# A nanobody against a bacterial nucleotidyl transferase domain

An arginine on a helix, just ahead of a short hydrophobic strand, marks the site addressed here. The target is a bacterial polymerase nucleotidyl transferase domain-containing protein, and the binder is a nanobody, numbered sequentially rather than by an antibody scheme. Every structure and binding effect below is computed, not measured.

Target: MPPLAEPIPAGRDSRTARVPAIEAAMIREVTGRLVAALAPERVLLFGSYAWGSPDADSDLDLYLIVADDAEPAHRIARRGHLALRGLKVPVDLIVRTHSESARNALAVSSLDYEVLQRGVPLYG

Starting nanobody: QVQLVESGGGLVQPRGSLRLSCAASGFTISEGAMSWYRQAPGKEREMVSTILTRYDIPNYSDSVKGRFTISRDNAKNTVYLHMNSLKPEDTAVYYCNAQRKHGSPWGQGTQVTVSS

Co-folded model of the target and the binder:
């Protein structure tokens, strides 16, 4: 049975956890730290923060394109998580080299294709 | 029926200004992202600016940073591209695009021509 009551001004709890868990300023801070630490060519946002209705359990989903001669992707992802320490922000980092991203996106059912087509550019 | 309609293009002198508009119908711009792209003759379509409308986070290509500003008016369901300090290199068809859960519609485009 859906509630009949209108919003309750007093006693309202952390319904703002859906938005304040990751606010606009935090998205900019995460992006800035990743750019400074990793020097990516591009940073793209996807998932619920890009196209949906994020809640308190939602990750900030980021897709990073780095130069082909960059270090191995797992090392880049580790440095990214280290750069975000202290922010208390659930972030899901996907790291691709430029060629890897282009190659994977040839499959139209891939996440890479979807992100390159519909991802929200935050940097680059 | 989901639709984007661009307007405001035209012929402008170098160092001039122009404001493009993109009116959305069939969906609400506040639930996703809105982008401007452009395509000059003989070139691939390129991103100019994007705004993540829920969070009011703009992004710009390096070629337009400091000269162009993206903004939105949720009440009019419209996004704008304010173009200042225009150069002949900005001559292109400008397209509006929405990134949304149920597809990514494109507008028909509006021509911007900066006289040389």
């Amino acid at each position: 049975m859906p509630p009949l009551a209108e919003p309750i001004p007093a006693g309202r709890d952390s319904r703002t956890a859906r938005v304040p868990a990751i606010e606009a300023a935090m998205i900019r801070e995460v992006t800035g730290r990743l750019v400074a630490a990793l020097a990516p060519e591009r940073v793209l946002l996807f998932g619920s923060y890009a196209w949906g209705s994020p809640d308190a359990d939602s990750d900030l989903d980021l897709y990073l394109i780095v130069a082909d001669d960059a270090e191995p992707a797992h090392r880049i992802a580790r440095r990214g998580h280290l750069a975000l320490r202290g922010l208390k922000v659930p972030v899901d980092l996907i790291v691709r080299t430029h060629s890897e991203s282009a190659r994977n996106a040839l499959a139209v059912s891939s996440l890479d294709y979807e992100v390159l087509q519909r991802g929200v550019p935050l940097y680059g | 029926q989901v639709q984007l309609v661009e307007s405001g293009g035209g012929l402008v002198q170098p160092r001039g200004s122009l404001r493009l508009s993109c009116a959305a119908s069939g969906f609400t711009i506040s639930e996703g992202a809105m982008s401007w792209y452009r395509q000059a003759p003989g070139k691939e379509r390129e991103m100019v600016s994007t705004i993540l409308t829920r969070y009011d986070i703009p992004n710009y290509s390096d070629s337009v940073k400091g000269r162009f500003t993206i903004s939105r008016d949720n009440a009019k369901n419209t996004v704008y591209l304010h173009m200042n300090s225009l150069k002949p290199e900005d001559t292109a068809v400008y397209y509006c695009n929405a990134q949304r859960k149920h597809g990514s519609p494109w507008g028909q485009g509006t021509q911007v021509t900066v006289s040389s």

Each mutant is compared with the working design, the best so far, which is initially this nanobody.

## Arginine in place of Tyr55

Predicted affinity falls sharply, and no reliable pose emerges. Tyr55, in the binder's CDR2, packs against target Ile27 and Tyr49. A flexible, charged side chain probably suits this hydrophobic patch less well than an aromatic ring.

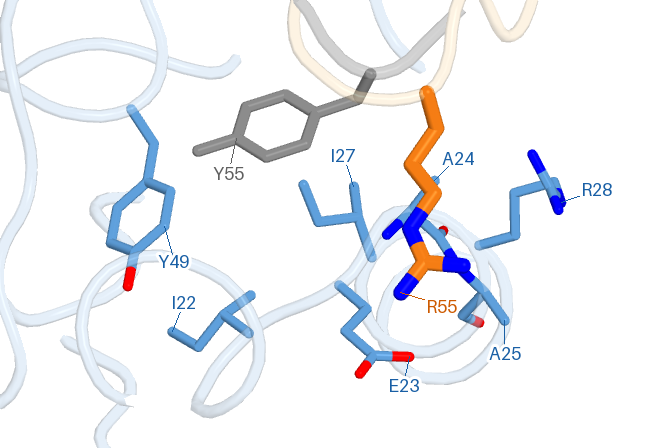
Arginine in place of Tyr55, overlaid on the earlier pose near target Ile27 and Tyr49, with the old side chain gray, the new orange and the target blue. Only one of the repeated predictions is pictured each time, with dashes for its possible hydrogen bonds; the text goes by what most predictions agree on, which may be fewer bonds.

## Isoleucine in place of Leu52, tyrosine in place of Arg54

This CDR2 mutant underperforms badly in silico, its placement uncertain. Leu52 packs on target Leu45 and Val120, while Arg54 hydrogen-bonds to the backbone of target Gly52. Altered branching or the new ring could be responsible.

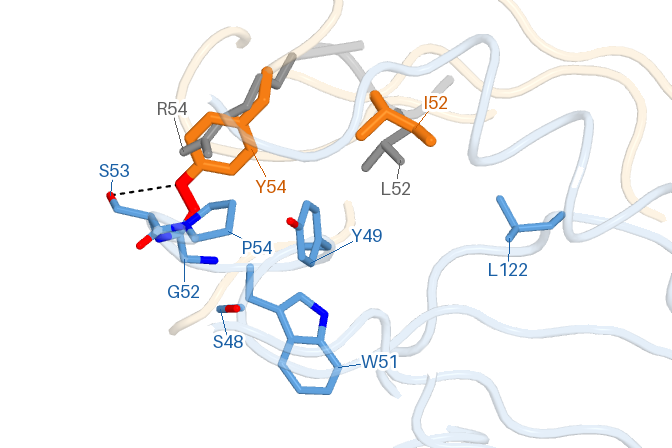
Isoleucine 52 and tyrosine 54 near target Tyr49 and Gly52.

## Asparagine in place of Arg54, aspartate in place of Ser104

Computed binding is essentially unchanged, and neither substitution is kept. Asn54 finds no steady partner, whereas Asp104 in CDR3 forms a salt bridge with target Arg118, where serine only packed. Binder Gln99 gains hydrogen bonds to the target backbone at Arg118 and Gly119, but binder Met47 and Leu52 lose contact with target Pro121 and Val120, respectively. Gains and losses may cancel.

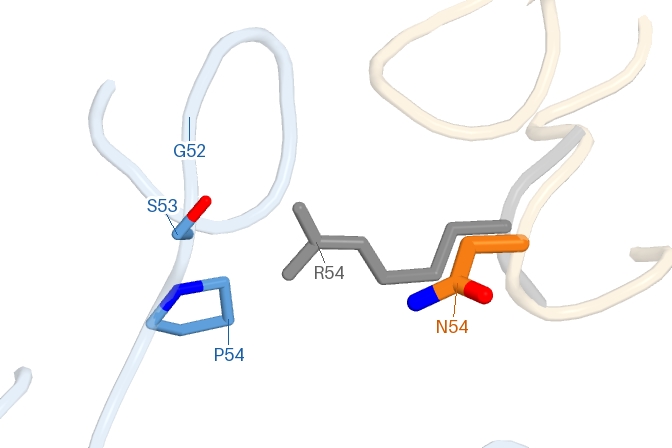
Asparagine 54 beside target Gly52, Ser53 and Pro54.

## Serine in place of Arg54, threonine in place of Ser104

The pair comes out far behind in the prediction, without a dependable pose. Serine is probably too short to reach target Gly52, and threonine offers target Arg118 no compensating charge.

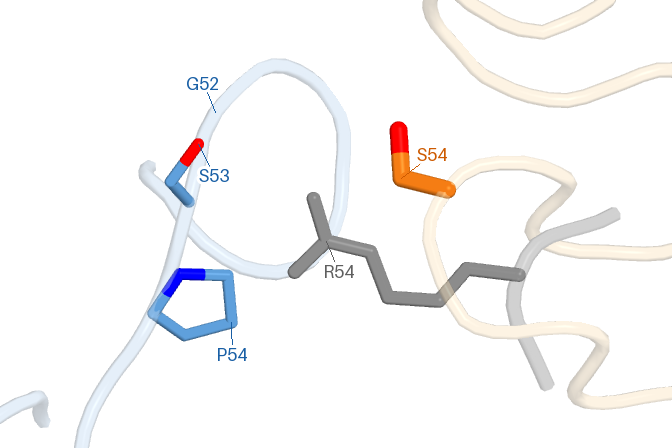
Serine 54 beside target Gly52, Ser53 and Pro54.

## Leucine in place of Gly32, arginine in place of Gln99

Predicted affinity decreases steeply, and the complex is poorly defined. Gly32 in CDR1 only grazes target Ala50, while Gln99 packs on target Arg118 and Val120. Both substitutions add bulk, and either might crowd the interface.

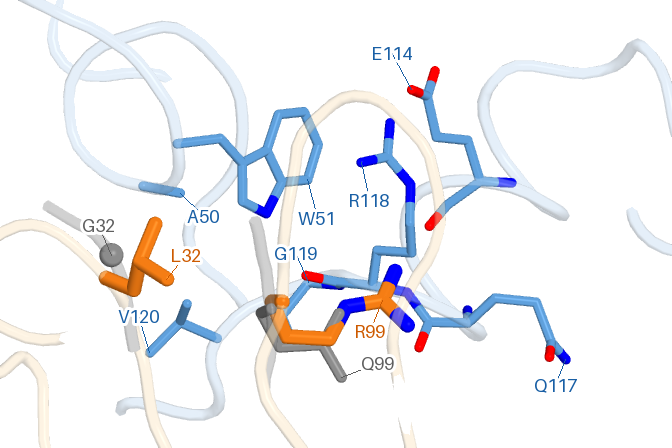
Leucine 32 and arginine 99 overlaid on the earlier pose near target Ala50 and Arg118.

## Histidine in place of Tyr55

Computed binding goes down, though less than with arginine, and the pose is uncertain. Histidine retains a ring but is smaller and more polar, so it may cover target Ile27 and Tyr49 less effectively.

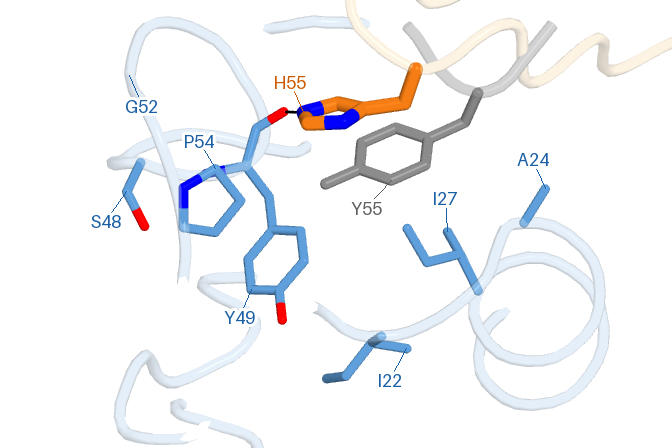
Histidine 55 near target Ile27 and Tyr49.

## Tyrosine in place of Arg54, phenylalanine in place of Asp56

This mutant falls well behind in the prediction and has no settled pose. It gives up the arginine bonded to target Gly52 and an aspartate that brushes target Arg28. Two more rings may suit these polar partners poorly.

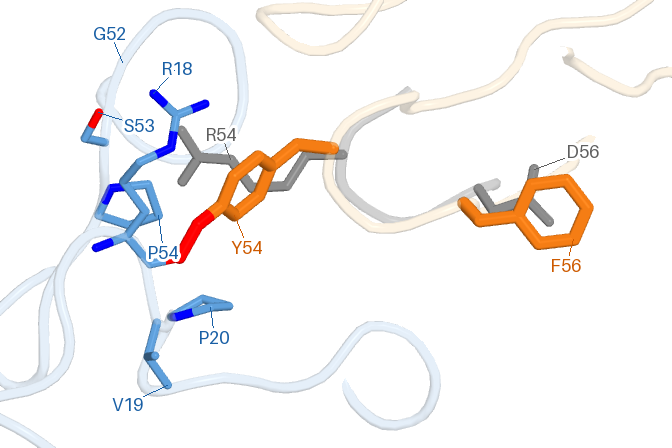
Tyrosine 54 and phenylalanine 56 near target Pro20, Gly52 and Pro54.

## Leucine in place of Ala33, asparagine in place of Leu52

Predicted affinity drops heavily, leaving no credible complex. Ala33 in CDR1 and Leu52 both pack on target Val120. Leucine may overfill the alanine's space, while asparagine brings a polar amide to a hydrophobic surface.

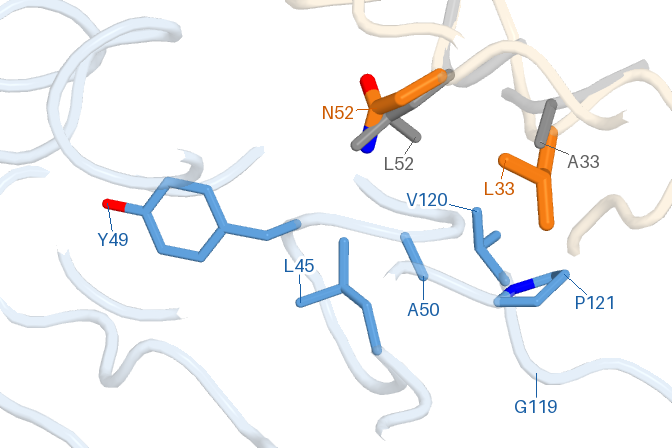
Leucine 33 and asparagine 52 overlaid on the earlier pose near target Leu45 and Val120.

## Leucine in place of Arg100

Predicted affinity increases, and this mutant becomes the working design. Arg100 in CDR3 makes a backbone hydrogen bond to target Arg118; leucine only skims Arg118 and Trp51, and the binder's framework Met47 leaves target Pro121. These contacts do not explain the gain, although removing a positive charge near Arg118 may relieve repulsion.

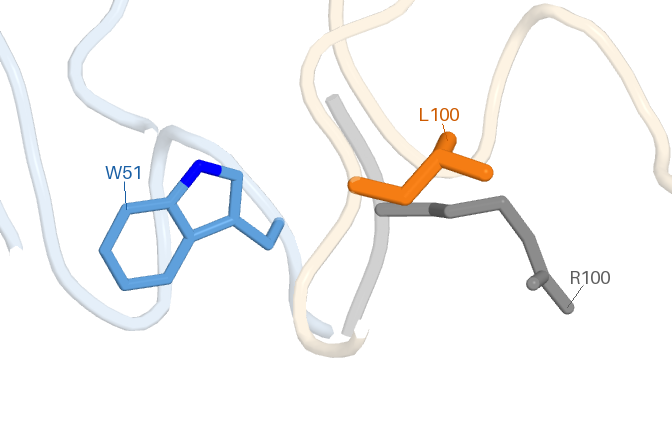
Leucine 100 beside target Trp51.

## Leucine in place of Ala33, phenylalanine in place of Ile57

Computed binding goes down sharply, with no trustworthy pose. Ile57 in CDR2 rests on Ala24, Ile27 and Arg28 of a target helix, and Ala33 on target Val120. Either contact may lack room for a larger residue.

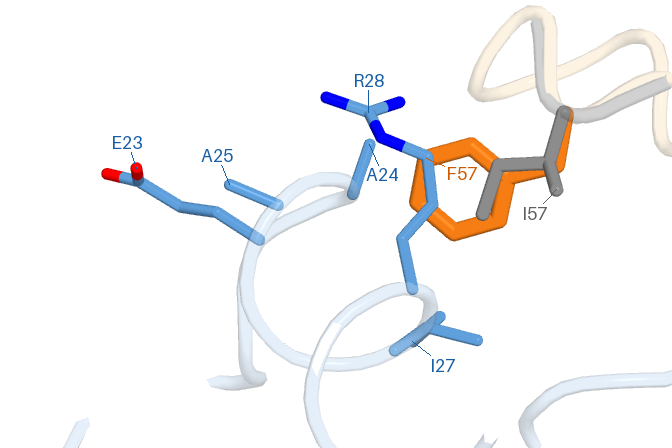
Phenylalanine 57 overlaid on the earlier pose near target Ala24, Ile27 and Arg28.

## Leucine in place of Ala33, asparagine in place of Ser104

The mutant greatly underperforms in silico and cannot be placed with confidence. Ser104 now only brushes target Gln117 and Arg118. Leucine 33 accompanies a large loss with three different partners, suggesting crowding against target Val120, though it is never tested alone.

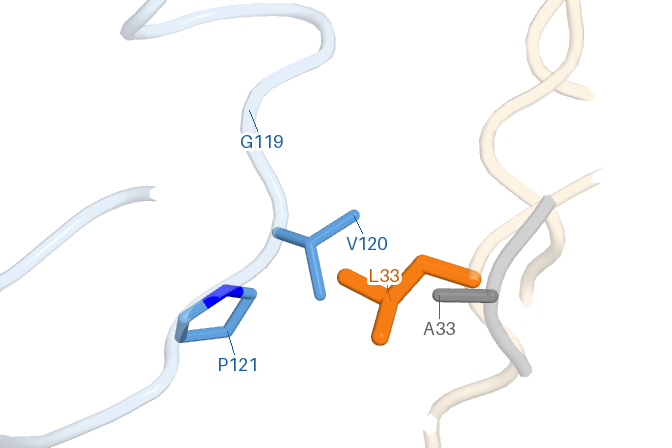
Leucine 33 overlaid on the earlier pose near target Val120.

## Methionine in place of Leu52

Predicted affinity decreases. In the working design, Leu52 packs on target Leu45, whereas methionine reaches both Leu45 and Val120. The added contact does not account for the loss; immobilizing a more flexible side chain may cost more than it returns.

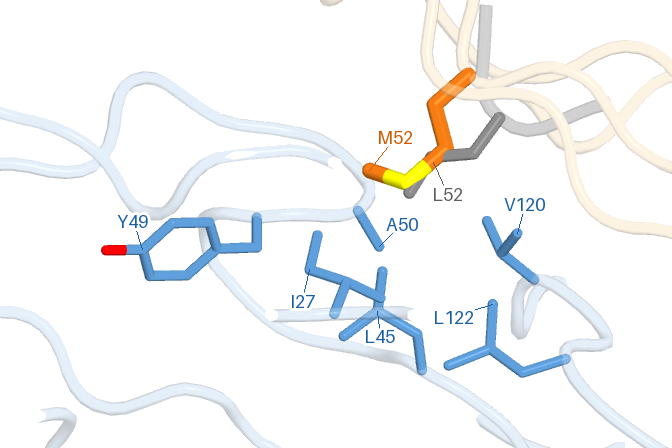
Methionine 52 near target Leu45 and Val120.

## Tryptophan in place of Ile57

This substitution comes out far behind in the prediction, with the binder's position unresolved. The indole is probably too large for isoleucine's seat on target Ala24, Ile27 and Arg28, consistent with the phenylalanine mutant.

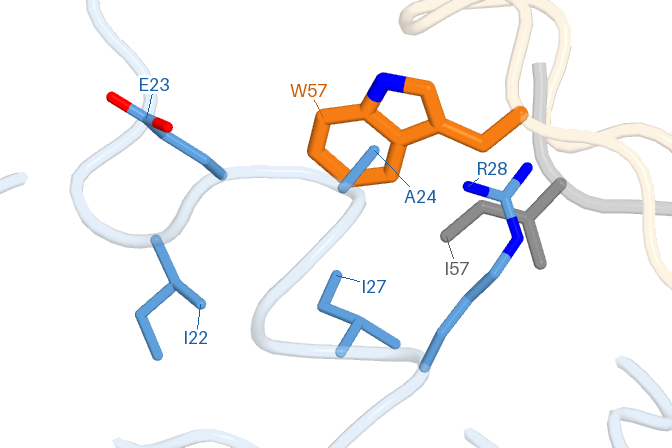
Tryptophan 57 near target Ala24, Ile27 and Arg28.

## Asparagine in place of Gln99

Predicted affinity falls steeply, and no convincing pose remains. Asparagine keeps the amide but is one methylene shorter, suggesting that this position needs length to reach target Arg118 and Val120.

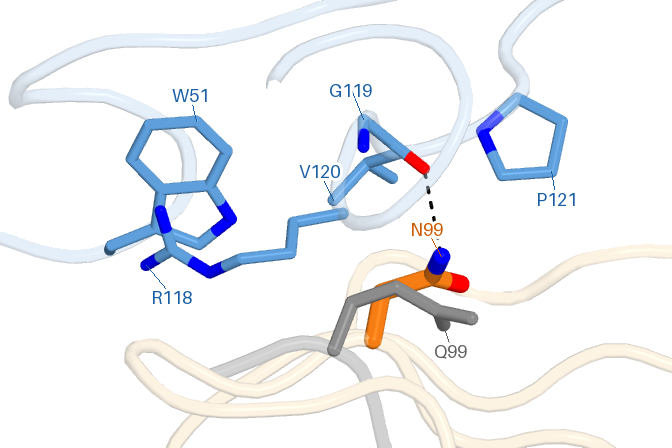
Asparagine 99 near target Arg118 and Val120.

## Alanine in place of Arg54, threonine in place of Asn59

The pair underperforms by a wide margin in silico, without a clear pose. Alanine cannot reproduce the side-chain bond to target Gly52. Asn59 in CDR2 hydrogen-bonds to the backbone of target Pro121 and packs on Leu122, which threonine may fail to reach.

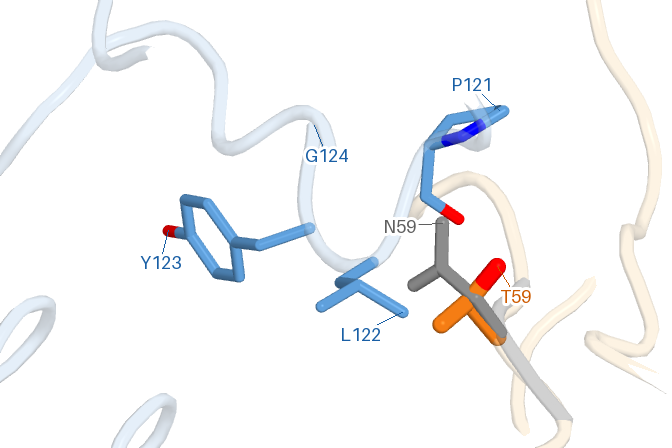
Threonine 59 overlaid on the earlier pose near target Pro121 and Leu122.

## Aspartate in place of Glu31, arginine in place of Gln99

Computed binding goes up, and both substitutions enter the working design. In CDR1, Asp31 skims target Ala50 and Trp51, much as glutamate does. Arg99 still packs on target Arg118 and trades the Val120 contact for a hydrogen bond to the Gly119 backbone.

A long hydrogen-bond donor plausibly suits this turn, though the pair shares the credit. The earlier loss with Arg99 may reflect its partner Leu32, or the neighboring Arg100 then present.

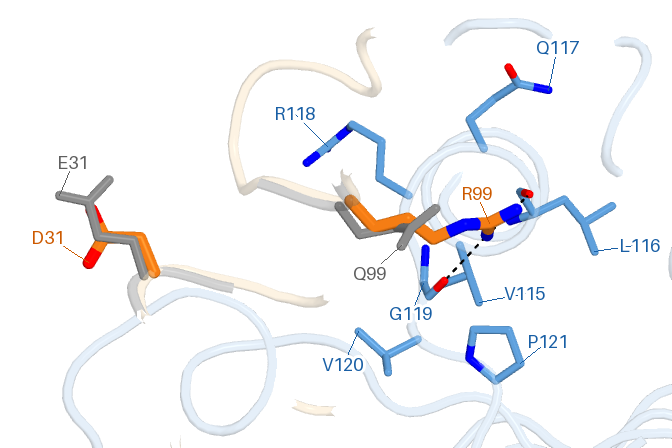
Arginine 99 and aspartate 31, with target Arg118, Gly119 and Val120.

## Glutamate in place of Lys101, aspartate in place of Ser104

Predicted affinity rises, and the working design takes both CDR3 substitutions. Lys101 packs on target Trp51 and makes a backbone hydrogen bond to Arg118; Glu101 instead bonds with Trp51, backbone to backbone. Where serine only grazes the target, Asp104 packs on Arg118 and forms a salt bridge.

Binder Asn59 loses its bond to target Pro121 and its packing on Leu122. Better charge matching around Arg118 probably outweighs this, but neither substitution is isolated.

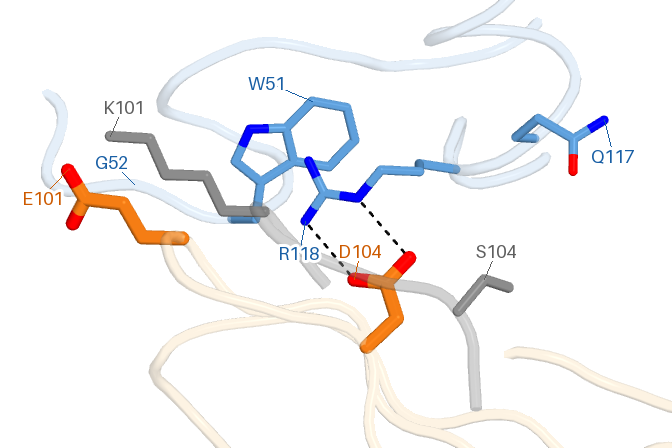
Glutamate 101 and aspartate 104 near target Trp51 and Arg118.

## Aspartate in place of Gly32, asparagine in place of Arg99

Computed binding goes down a long way, and the pose becomes unreliable. Arg99 now bonds to the target backbone at both Arg118 and Gly119, probably beyond asparagine's reach. Aspartate also adds bulk and charge beside target Ala50 and Trp51.

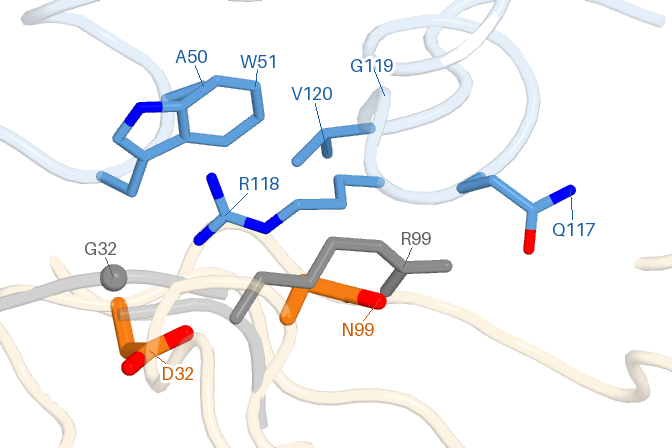
Aspartate 32 and asparagine 99 overlaid on the earlier pose near target Trp51 and Arg118.

## Glutamate in place of Arg99, tyrosine in place of Leu100

This mutant comes out far behind in the prediction, with no well-defined complex. Glutamate cannot donate arginine's hydrogen bonds to target Arg118 and Gly119. Tyrosine may also disturb the backbone bond that Leu100 now makes to Arg118.

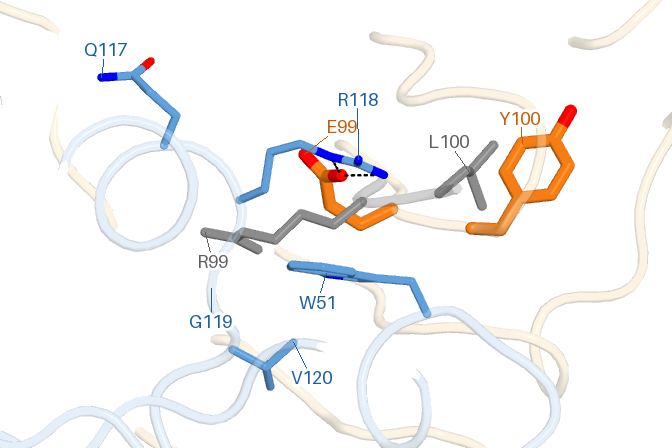
Glutamate 99 and tyrosine 100 near target Trp51, Arg118 and Gly119.

## The resulting design

The best design carries Asp31, Arg99, Leu100, Glu101 and Asp104. It far outperforms the starting nanobody in silico, and its interface is modelled with confidence.

Final nanobody: QVQLVESGGGLVQPRGSLRLSCAASGFTISDGAMSWYRQAPGKEREMVSTILTRYDIPNYSDSVKGRFTISRDNAKNTVYLHMNSLKPEDTAVYYCNARLEHGDPWGQGTQVTVSS

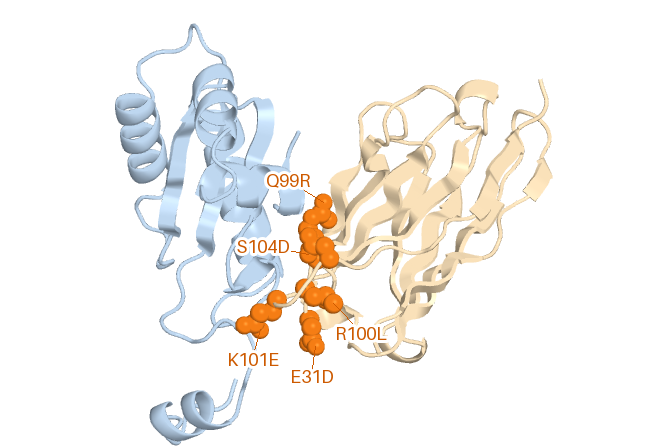
The final complex, with the target pale blue, the binder pale orange and substituted side chains as orange spheres.

## What the target wants

Around target Arg118, the predictions favor a long hydrogen-bond donor at binder position 99, leucine over arginine at 100, and acidic residues at 101 and 104, the latter forming a salt bridge. The backbone of binder residues 100 and 101 bonds to target Arg118 and Trp51, respectively.

On the hydrophobic surface, they favor the original fit: binder Ala33 and Leu52 against target Val120 and its neighbors, Tyr55 against Ile27 and Tyr49, and Ile57 against the helix bearing Ala24 and Arg28. Binder Thr50 and Asn59 pack on target Pro121.

The predictions argue against bulk at binder position 57, arginine or histidine at 55, methionine at 52 and asparagine at 99. On the weaker evidence of paired substitutions, they also discourage enlarging Gly32 or Ala33, placing an acid at 99, and replacing Arg54 without a compensating gain.